# Fitting a nanobody to tRNA pseudouridine synthase A

This site on tRNA pseudouridine synthase A from Chloroflexota posed a mixed chemical problem: greasy side chains, exposed strand backbone, arginines and an acidic tail all had to be accommodated by one set of nanobody loops. All structures and outcomes here were computed, and none was confirmed by experiment.

Target sequence: MRNIALLLAYDGTDFIGSQLQNQGRSIQGALEAAWEELTQERRRFTLAGRTDAGVHAHGQVANVRGMTRHPLTTVVRGMNALLPADVRILAAREVDAEFHARYSATRREYRYLLDVEPVALPTLRQLTLHVEGRLDVAAMTVALPLLEGTHDFAAFTVQSPQQKSTVRTIYVAHVSEVELFGRRLIAIDLAANAFLQHMVRVIVGTMLQVGRGRMTAVQLQHVLEGRERKAAGRTAPAHGLTLTAVRYPSTLLCWDDV

Starting nanobody: EVQLQASGGGLVQAGGSLRLSCAASRSNFRYYDAGWYRQAPGKQRELVASIDLILIKTYPDSVKGRFAISRDNAENTVYLQMNSLKPEDTAVYYCNTDLPGGRDFWGQGTQVTVSS

A model of the two together, with the target as the first chain:
């Protein structure tokens, strides 16, 4: 029995999310179908993080347990030949039998991109959210780091069973100006031990209220402390969001060559 | 092991230019985020420029407009073009690569000295 970790990238636009469902295209479903065709094995893939419909990834991680004798180079090339063009395997590694893509991970990283030029650029519409009107980026830059640290993030999620904790640790909450092909974009970067359902997108939607002058940093602190979803902003569109990294202890998974 | 070596440093007068390069020994370099950092004596290492796999670039205000990062995935190399150099740019410059789920690597740096 082999346990294989896969580094994944995908354009989430035409997917109903990462998790397998009864109907529609999912990342998990695409992986499982390609695996079965390549190896003649029907296996379940485990993904490190659930991504909503339309959310992208540059650094998603999955693992699969199987009996295939294919070398890892064949797994990567073979899977990529069978996968749809909007999903790609970037790397593969053999991992310990106990490795679990979701539970072994110590950190997830997301980037949300805002296109703040007056006229949207159509070629970026599936990667960015175009923001019409003036956006006070300086206010957002001051406010967002208030979310760093360990807090109860109940206000920033759409679902939380009473027996499950809504406490999470955000390691990085940062606003920056970035450049793509000379075009100015605003990036919102979040890194945490894990995220709640819709958490990143609700944080972004709340930052848009800050940027539009509808919420101050003090009011953001009150939203966090109040733990009520209705006080936070609307969930931001999925297409601006990319899962950029999932991190593991290097003793468990390292993508570096030997 | 992965080896990263920055080169192209040297002594230059204020207002001058230098181009740094960093060659990586990894065949999958194109999937890495890459960056340039610098460290002046007695100071902490600071980011100077970064570029991700889809060529999104980030610069701190101290170098914005003067420095430009680029990458050549066929040659496994990242570059830093430094223009309008100032004495406060004097530092050892390091390159770094980061793959999701990989380790940061810091090779030997290259000295940049800007005289007034």
């Amino acid at each position: 029995m082999r346990n294989i970790a896969l580094l994944l990238a995908y354009d989430g636009t035409d997917f109903i999310g990462s998790q397998l469902q009864n109907q529609g295209r999912s990342i998990q479903g695409a992986l499982e179908a390609a695996w079965e065709e390549l190896t003649q094995e029907r296996r379940r893939f485990t993904l490190a993080g659930r991504t909503d419909a339309g959310v992208h990834a540059h650094g998603q991680v999955a693992n699969v347990r199987g009996m295939t004798r294919h070398p890892l180079t064949t797994v990567v090339r073979g899977m990529n030949a069978l996968l749809p063009a909007d999903v790609r395997i970037l790397a593969a590694r053999e991992v310990d039998a106990e490795f679990h893509a979701r539970y072994s991970a110590t950190r997830r990283e997301y980037r949300y991109l805002l296109d703040v030029e007056p006229v949207a650029l159509p070629t970026l519409r599936q990667l960015t959210l175009h923001v019409e009107g003036r956006l006070d980026v300086a206010a957002m830059t001051v406010a967002l780091p208030l979310l760093e640290g360990t807090h109860d993030f109940a206000a920033f999620t759409v679902q939380s069973p009473q027996q499950k904790s809504t406490v999470r640790t955000i390691y990085v909450a940062h606003v920056s100006e970035v450049e793509l092909f000379g075009r100015r974009l605003i990036a919102i970067d979040l890194a945490a031990n894990a995220f709640l359902q819709h958490m990143v997108r609700v944080i972004v939607g709340t930052m848009l209220q800050v940027g539009r002058g509808r919420m101050t940093a003090v009011q953001l602190q009150h939203v966090l402390e109040g733990r009520e979803r209705k006080a936070a902003g609307r969930t931001a569109p999925a297409h601006g969001l990319t899962l950029t990294a999932v991190r593991y202890p290097s003793t468990l998974l390292c993508w570096d060559d030997v | 092991e992965v080896q990263l070596q920055a080169s192209g440093g040297g002594l230059v007068q204020a207002g001058g230019s230098l181009r740094l390069s960093c060659a990586a020994s990894r065949s999958n370099f194109r999937y890495y985020d890459a960056g340039w950092y610098r460290q002046a004596p007695g100071k902490q290492r600071e980011l100077v420029a970064s570029i991700d796999l889809i060529l999104i670039k980030t610069y701190p205000d101290s170098v914005k407009g003067r420095f430009a990062i680029s990458r050549d995935n066929a040659e496994n190399t990242v570059y830093l073009q430094m223009n309008s150099l100032k004495p406060e740019d004097t530092a050892v410059y390091y390159c770094n690569t980061d793959l999701p789920g990989g380790r940061d690597f810091w090779g030997q740096g290259t000295q940049v000295t800007v005289s007034s």

Numbering runs sequentially along each chain, with no antibody scheme. Each round mutated the running best and was compared with it.

## CDR3 along the target's C-terminal strand

Round 1 made D98→R in CDR3, where the aspartate had formed a salt bridge with target R247. The predicted call: better binding. The new arginine lay against R247 despite their matching charges, and binder P100 eased away from target A245. These contacts did not readily explain the gain, though removing an acid may have suited a site with an acidic tail. D98→R was carried forward.

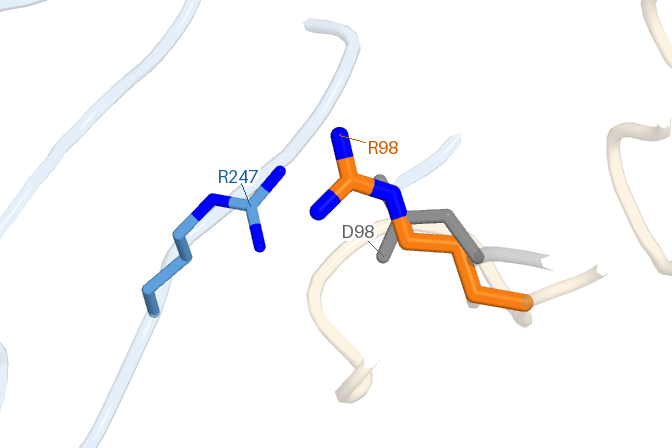
D98→R beside target R247, with the old side chain in gray, the new one in orange and the target in blue. Here and below, any dashes link polar atoms that lie close in one sampled model; a bond that most other predictions lack is treated as absent in the text.

Round 2 tried P100→F, replacing a proline that only grazed target L7, H58, G59, T244, A245 and W255. The variant showed poorer predicted binding. The ring pressed against target L7, H58, G59 and T244, while binder R103 lost contact with target C254. Proline's restraint on the loop was perhaps worth more than the added surface, and it stayed.

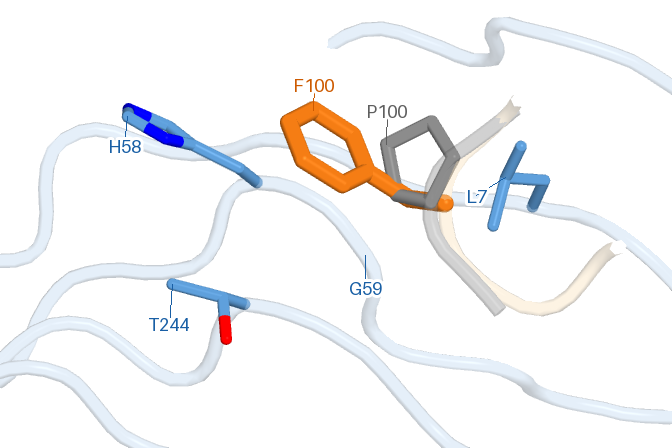
P100→F with target L7, H58, G59 and T244.

Round 3 tested G101→A, at a glycine that skimmed target A245, V246, R247 and W255. This seemed to hurt binding in the model. Alanine settled against target W255 and binder R26 gained a salt bridge to target D257, but binder I54 and R103 let go of target L127 and C254, respectively. Even a methyl group may have shifted how the nanobody sat, so glycine was retained.

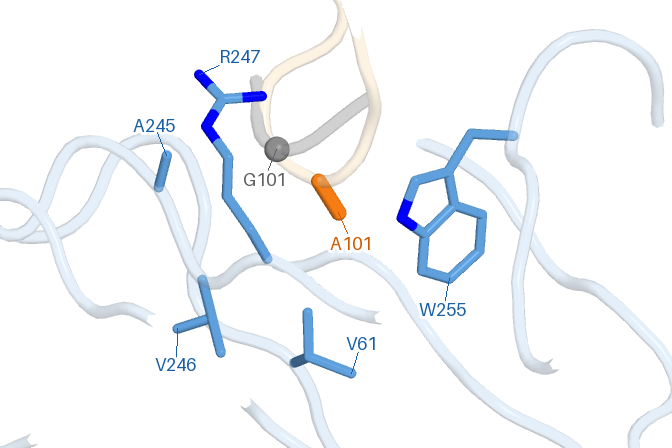
G101→A among target V61, A245, V246, R247 and W255.

## CDR1 and the flanks of the other loops

Round 4 combined Y31→F/F105→I. Binder Y31 in CDR1 had rested on target L90, and F105 in CDR3 on target D256. Predicted binding afterward was far worse than that of the running best. The variant could not be placed reliably on the target and was dropped. Either the tyrosine hydroxyl or the ring at 105 could have mattered, but the pair did not separate them.

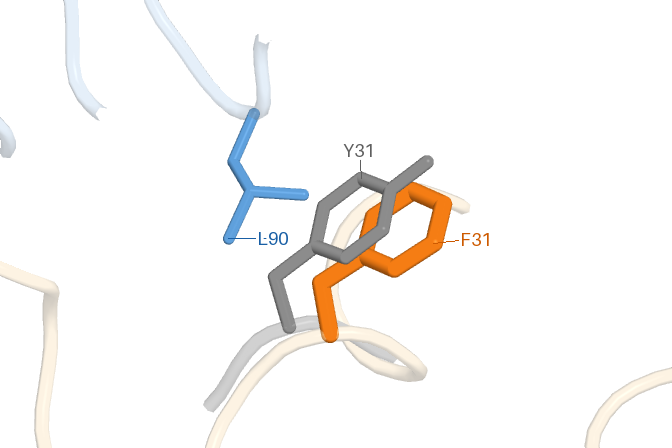
The Y31→F mutation next to target L90.

Round 5 paired R26→I/L55→G. Binder R26 in CDR1 had leaned on target D257, and L55 in CDR2 on target F181. The computed verdict: better binding. I26 made no consistent contact, G55 only brushed target E179 and L180, and binder L99 loosened from target W255. Fewer contacts offered no obvious explanation. Glycine might have relaxed the CDR2 turn, but neither mutation was tested alone. Both were carried forward.

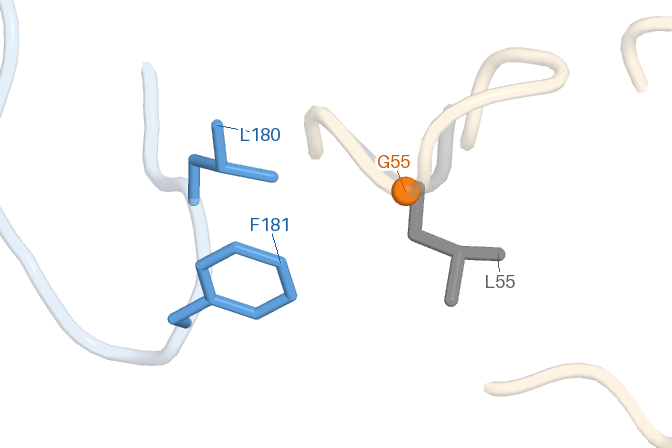
The L55→G mutation near target L180 and F181.

Round 6 made R103→H in CDR3. The arginine had touched target C254 and D256, forming a salt bridge with the latter. The variant showed essentially unchanged predicted binding. Histidine scarcely reached D256, suggesting that the bridge had contributed little, as often happens with ion pairs exposed to water. The running best kept R103.

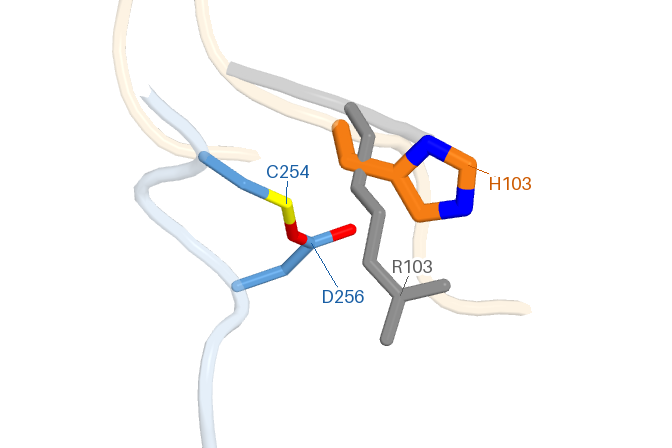
R103→H alongside target C254 and D256.

## CDR2 against target H58 and the hydrophobic strands

Round 7 introduced L53→R, where the binder's leucine had sat against target H58. In the prediction, this appeared to weaken binding. Arginine kept that contact and added a hydrogen bond to the H58 backbone, while binder R103 lost its salt bridge to target D256. The new bond may not have repaid the cost of putting a charge where leucine fitted well. L53 stayed.

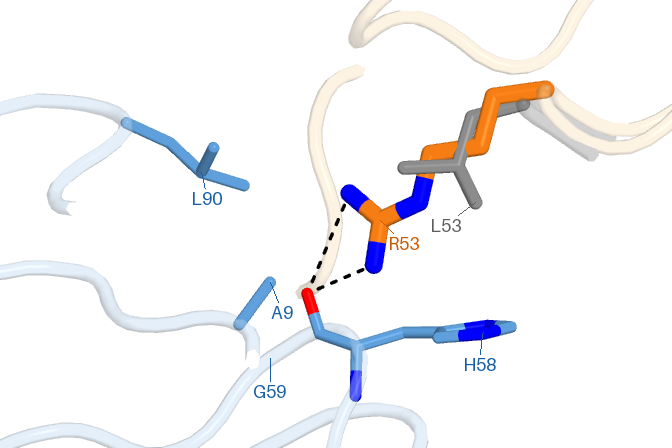
L53→R with target A9, H58, G59 and L90.

Round 8 tried I56→Y, at an isoleucine nestled among target L113, V178 and L180. Modelled binding fell far below that of the running best. No dependable docked arrangement emerged, so there were no new contacts to interpret. A large ring with a polar tip was plausibly too much for this aliphatic patch, and the mutation was discarded.

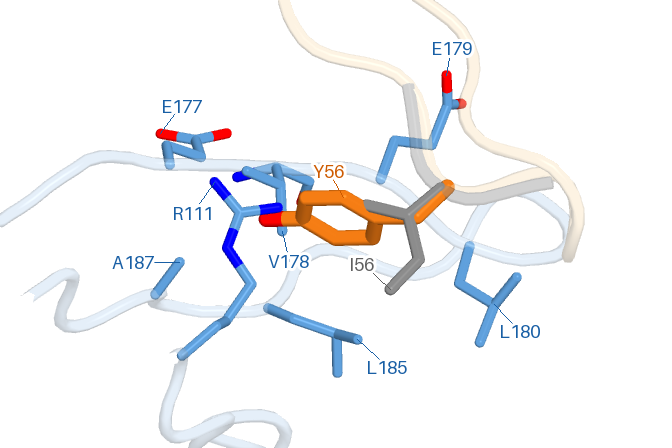
I56→Y, overlaid on the earlier design's pose, near target R111, E177, V178, E179 and L180.

Round 9 put I56→V against the same three target residues. The predicted call: no real difference. Valine held target V178 and L180 but no longer reached L113, and binder R103 switched its salt bridge from target D256 to D257. The patch apparently tolerated a slightly smaller branched hydrocarbon. With nothing gained, isoleucine remained.

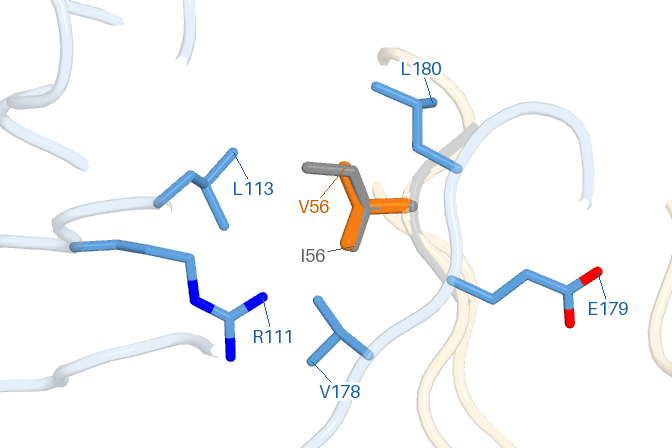
I56→V facing target R111, L113, V178, E179 and L180.

## Around target R247, H58 and the acidic tail

Round 10 made R98→E, replacing the binder arginine that sat close to the like charge of target R247. The variant showed much poorer predicted binding, even though glutamate formed a salt bridge with R247. Both acids at this position had now made that bridge and trailed arginine. The local pairing could not explain this; overall electrostatics or CDR3 shape may have counted for more. R98 was kept.

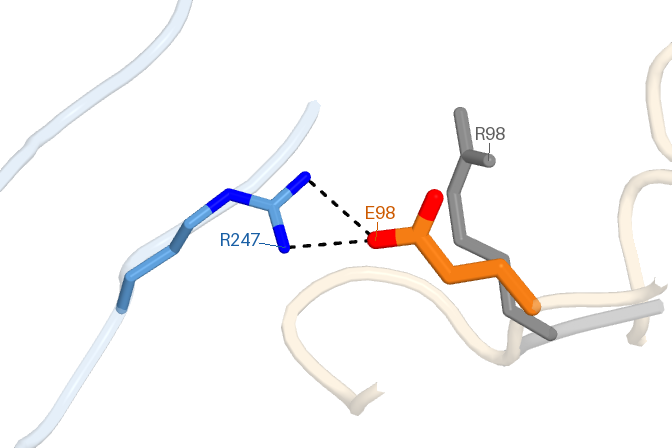
R98→E beside target R247.

Round 11 tested L53→T, again changing the CDR2 leucine that lay on target H58. This seemed to hurt computed binding severely, and the model found no trustworthy placement for the nanobody. Taken with the arginine result, it suggested a need for leucine's nonpolar bulk, which short, polar threonine lacked. The running best was unchanged.

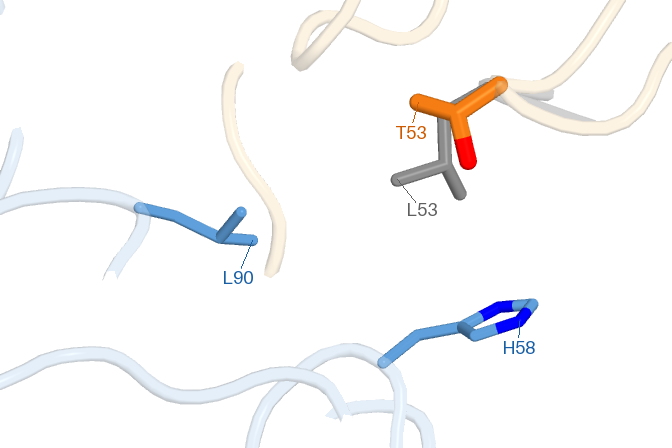
L53→T near target H58 and L90.

Round 12 introduced Y32→R in CDR1, where tyrosine had no lasting contact with the target. Predicted binding afterward was better than that of the running best. R32 formed a salt bridge with target D256, while binder R103 gave up its contact and bridge there, and binder L99 drew back from target L7. Position 32 probably offered a better approach to that aspartate than 103 had. Y32→R was carried forward.

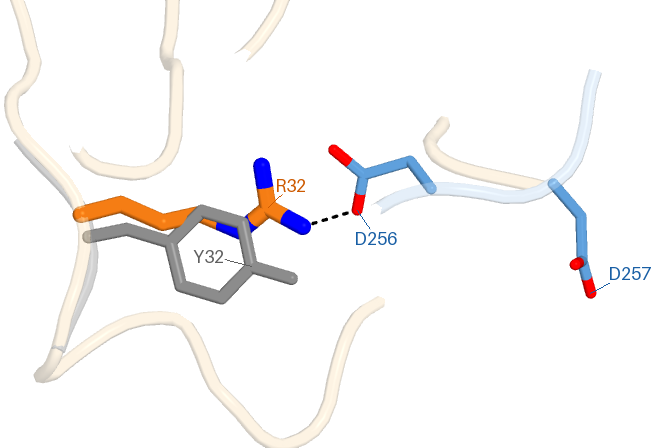
Y32→R with target D256 and D257.

Round 13 combined R32→K/G101→D. Binder R32 had bridged to target D256, and G101 had lightly met target T244, A245, V246, R247 and W255. The computed verdict: far worse binding.

K32 made no bridge and only grazed target W255, while D101 brushed target V246, R247, L253, C254 and W255. Elsewhere in CDR3, P100 traded target H58 for W255, L99 settled on target D256, and G102 lost its backbone hydrogen bond to target R247. The missing bridge, a new acid near the acidic tail, or the loss of glycine could each have contributed. Neither mutation was kept.

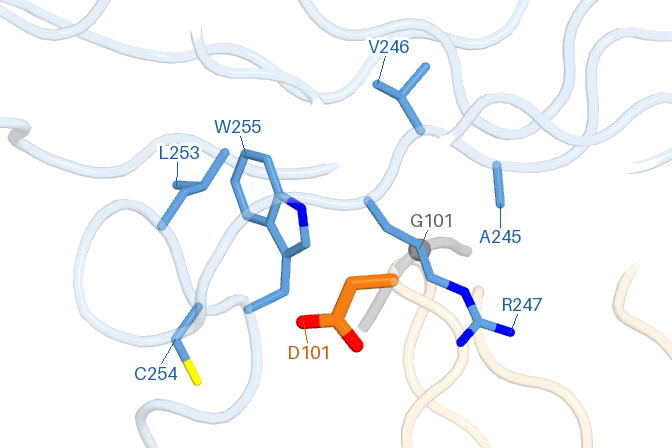
The G101→D mutation among target A245, V246, R247, L253, C254 and W255.

## The strand edge at target E179 and the patch at L7

Round 14 made K57→H in CDR2, where the lysine's backbone had hydrogen-bonded to the backbone of target E179. The variant showed poorer predicted binding. Histidine preserved that bond, added another to E179 and rested against it, and binder L99 regained target L7. The contacts did not account for the decline, although losing a positive charge near a glutamate might have. K57 stayed.

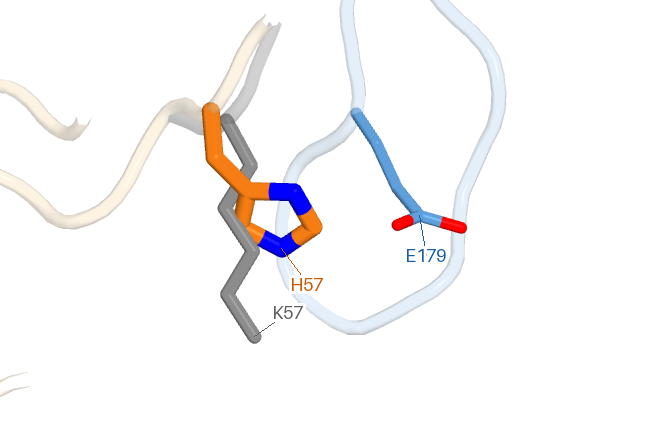
K57→H next to target E179.

Round 15 tried L99→Y in CDR3, at a leucine in only glancing contact with target L7, W255 and D256. This seemed binding-neutral in the model. Tyrosine fitted against all three and target A91 as well, but the cost of burying its hydroxyl or adjusting the loop may have offset the extra surface. It was not adopted.

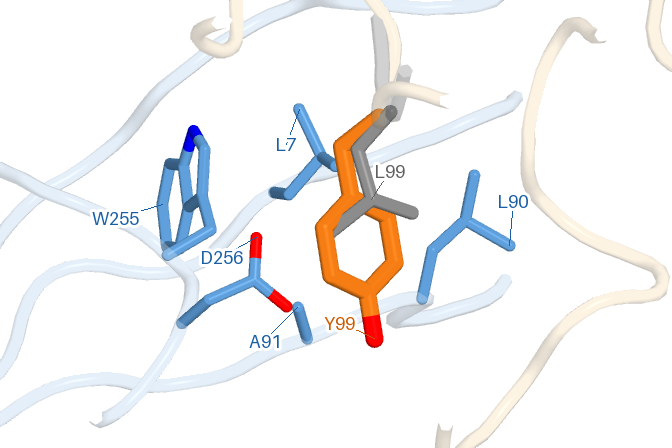
L99→Y with target L7, L90, A91, W255 and D256.

## The interface as a whole

The overall best was the design from round 12, carrying R26→I/Y32→R/L55→G/D98→R. It was predicted to bind far better than the starting nanobody, and its interface was modelled with confidence.

Final sequence: EVQLQASGGGLVQAGGSLRLSCAASISNFRYRDAGWYRQAPGKQRELVASIDLIGIKTYPDSVKGRFAISRDNAENTVYLQMNSLKPEDTAVYYCNTRLPGGRDFWGQGTQVTVSS

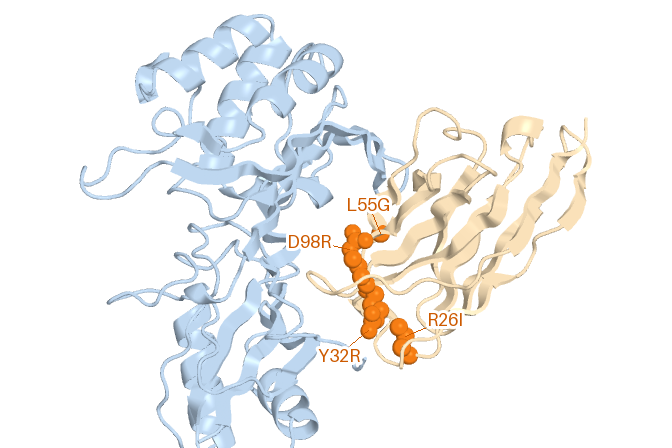
The final complex, with the target in pale blue, the nanobody in pale orange and side chains that differ from the start as orange spheres.

For this target, the predictions favored an aliphatic CDR2: binder L53 on target H58, I54 on target H58 and L127, and isoleucine or valine at 56 against target V178 and L180. Binder K57 supplied backbone pairing with target E179 and fared better than histidine, while binder T58 also touched target V178. Binder I54 and T58 were never mutated, so their importance was only suggested by the structure.

Toward the target's C-terminus, the predictions favored arginine at binder 32, reaching target D256, and arginine at binder 98 despite the neighboring target R247. CDR3 did best with P100 and G101 intact, and its G102 backbone hydrogen-bonded to target R247. Binder Y31 on target L90 and F105 on target D256 looked worth preserving, though they were only changed together. Binder positions 99 and 103 tolerated the substitutions tried.

The predictions argued against an acid at binder 98, arginine or threonine at 53, a bulky ring at 56, and added bulk at 100 or 101. They favored compact hydrophobic side chains in CDR2 and well-placed positive charge over simply adding contacts.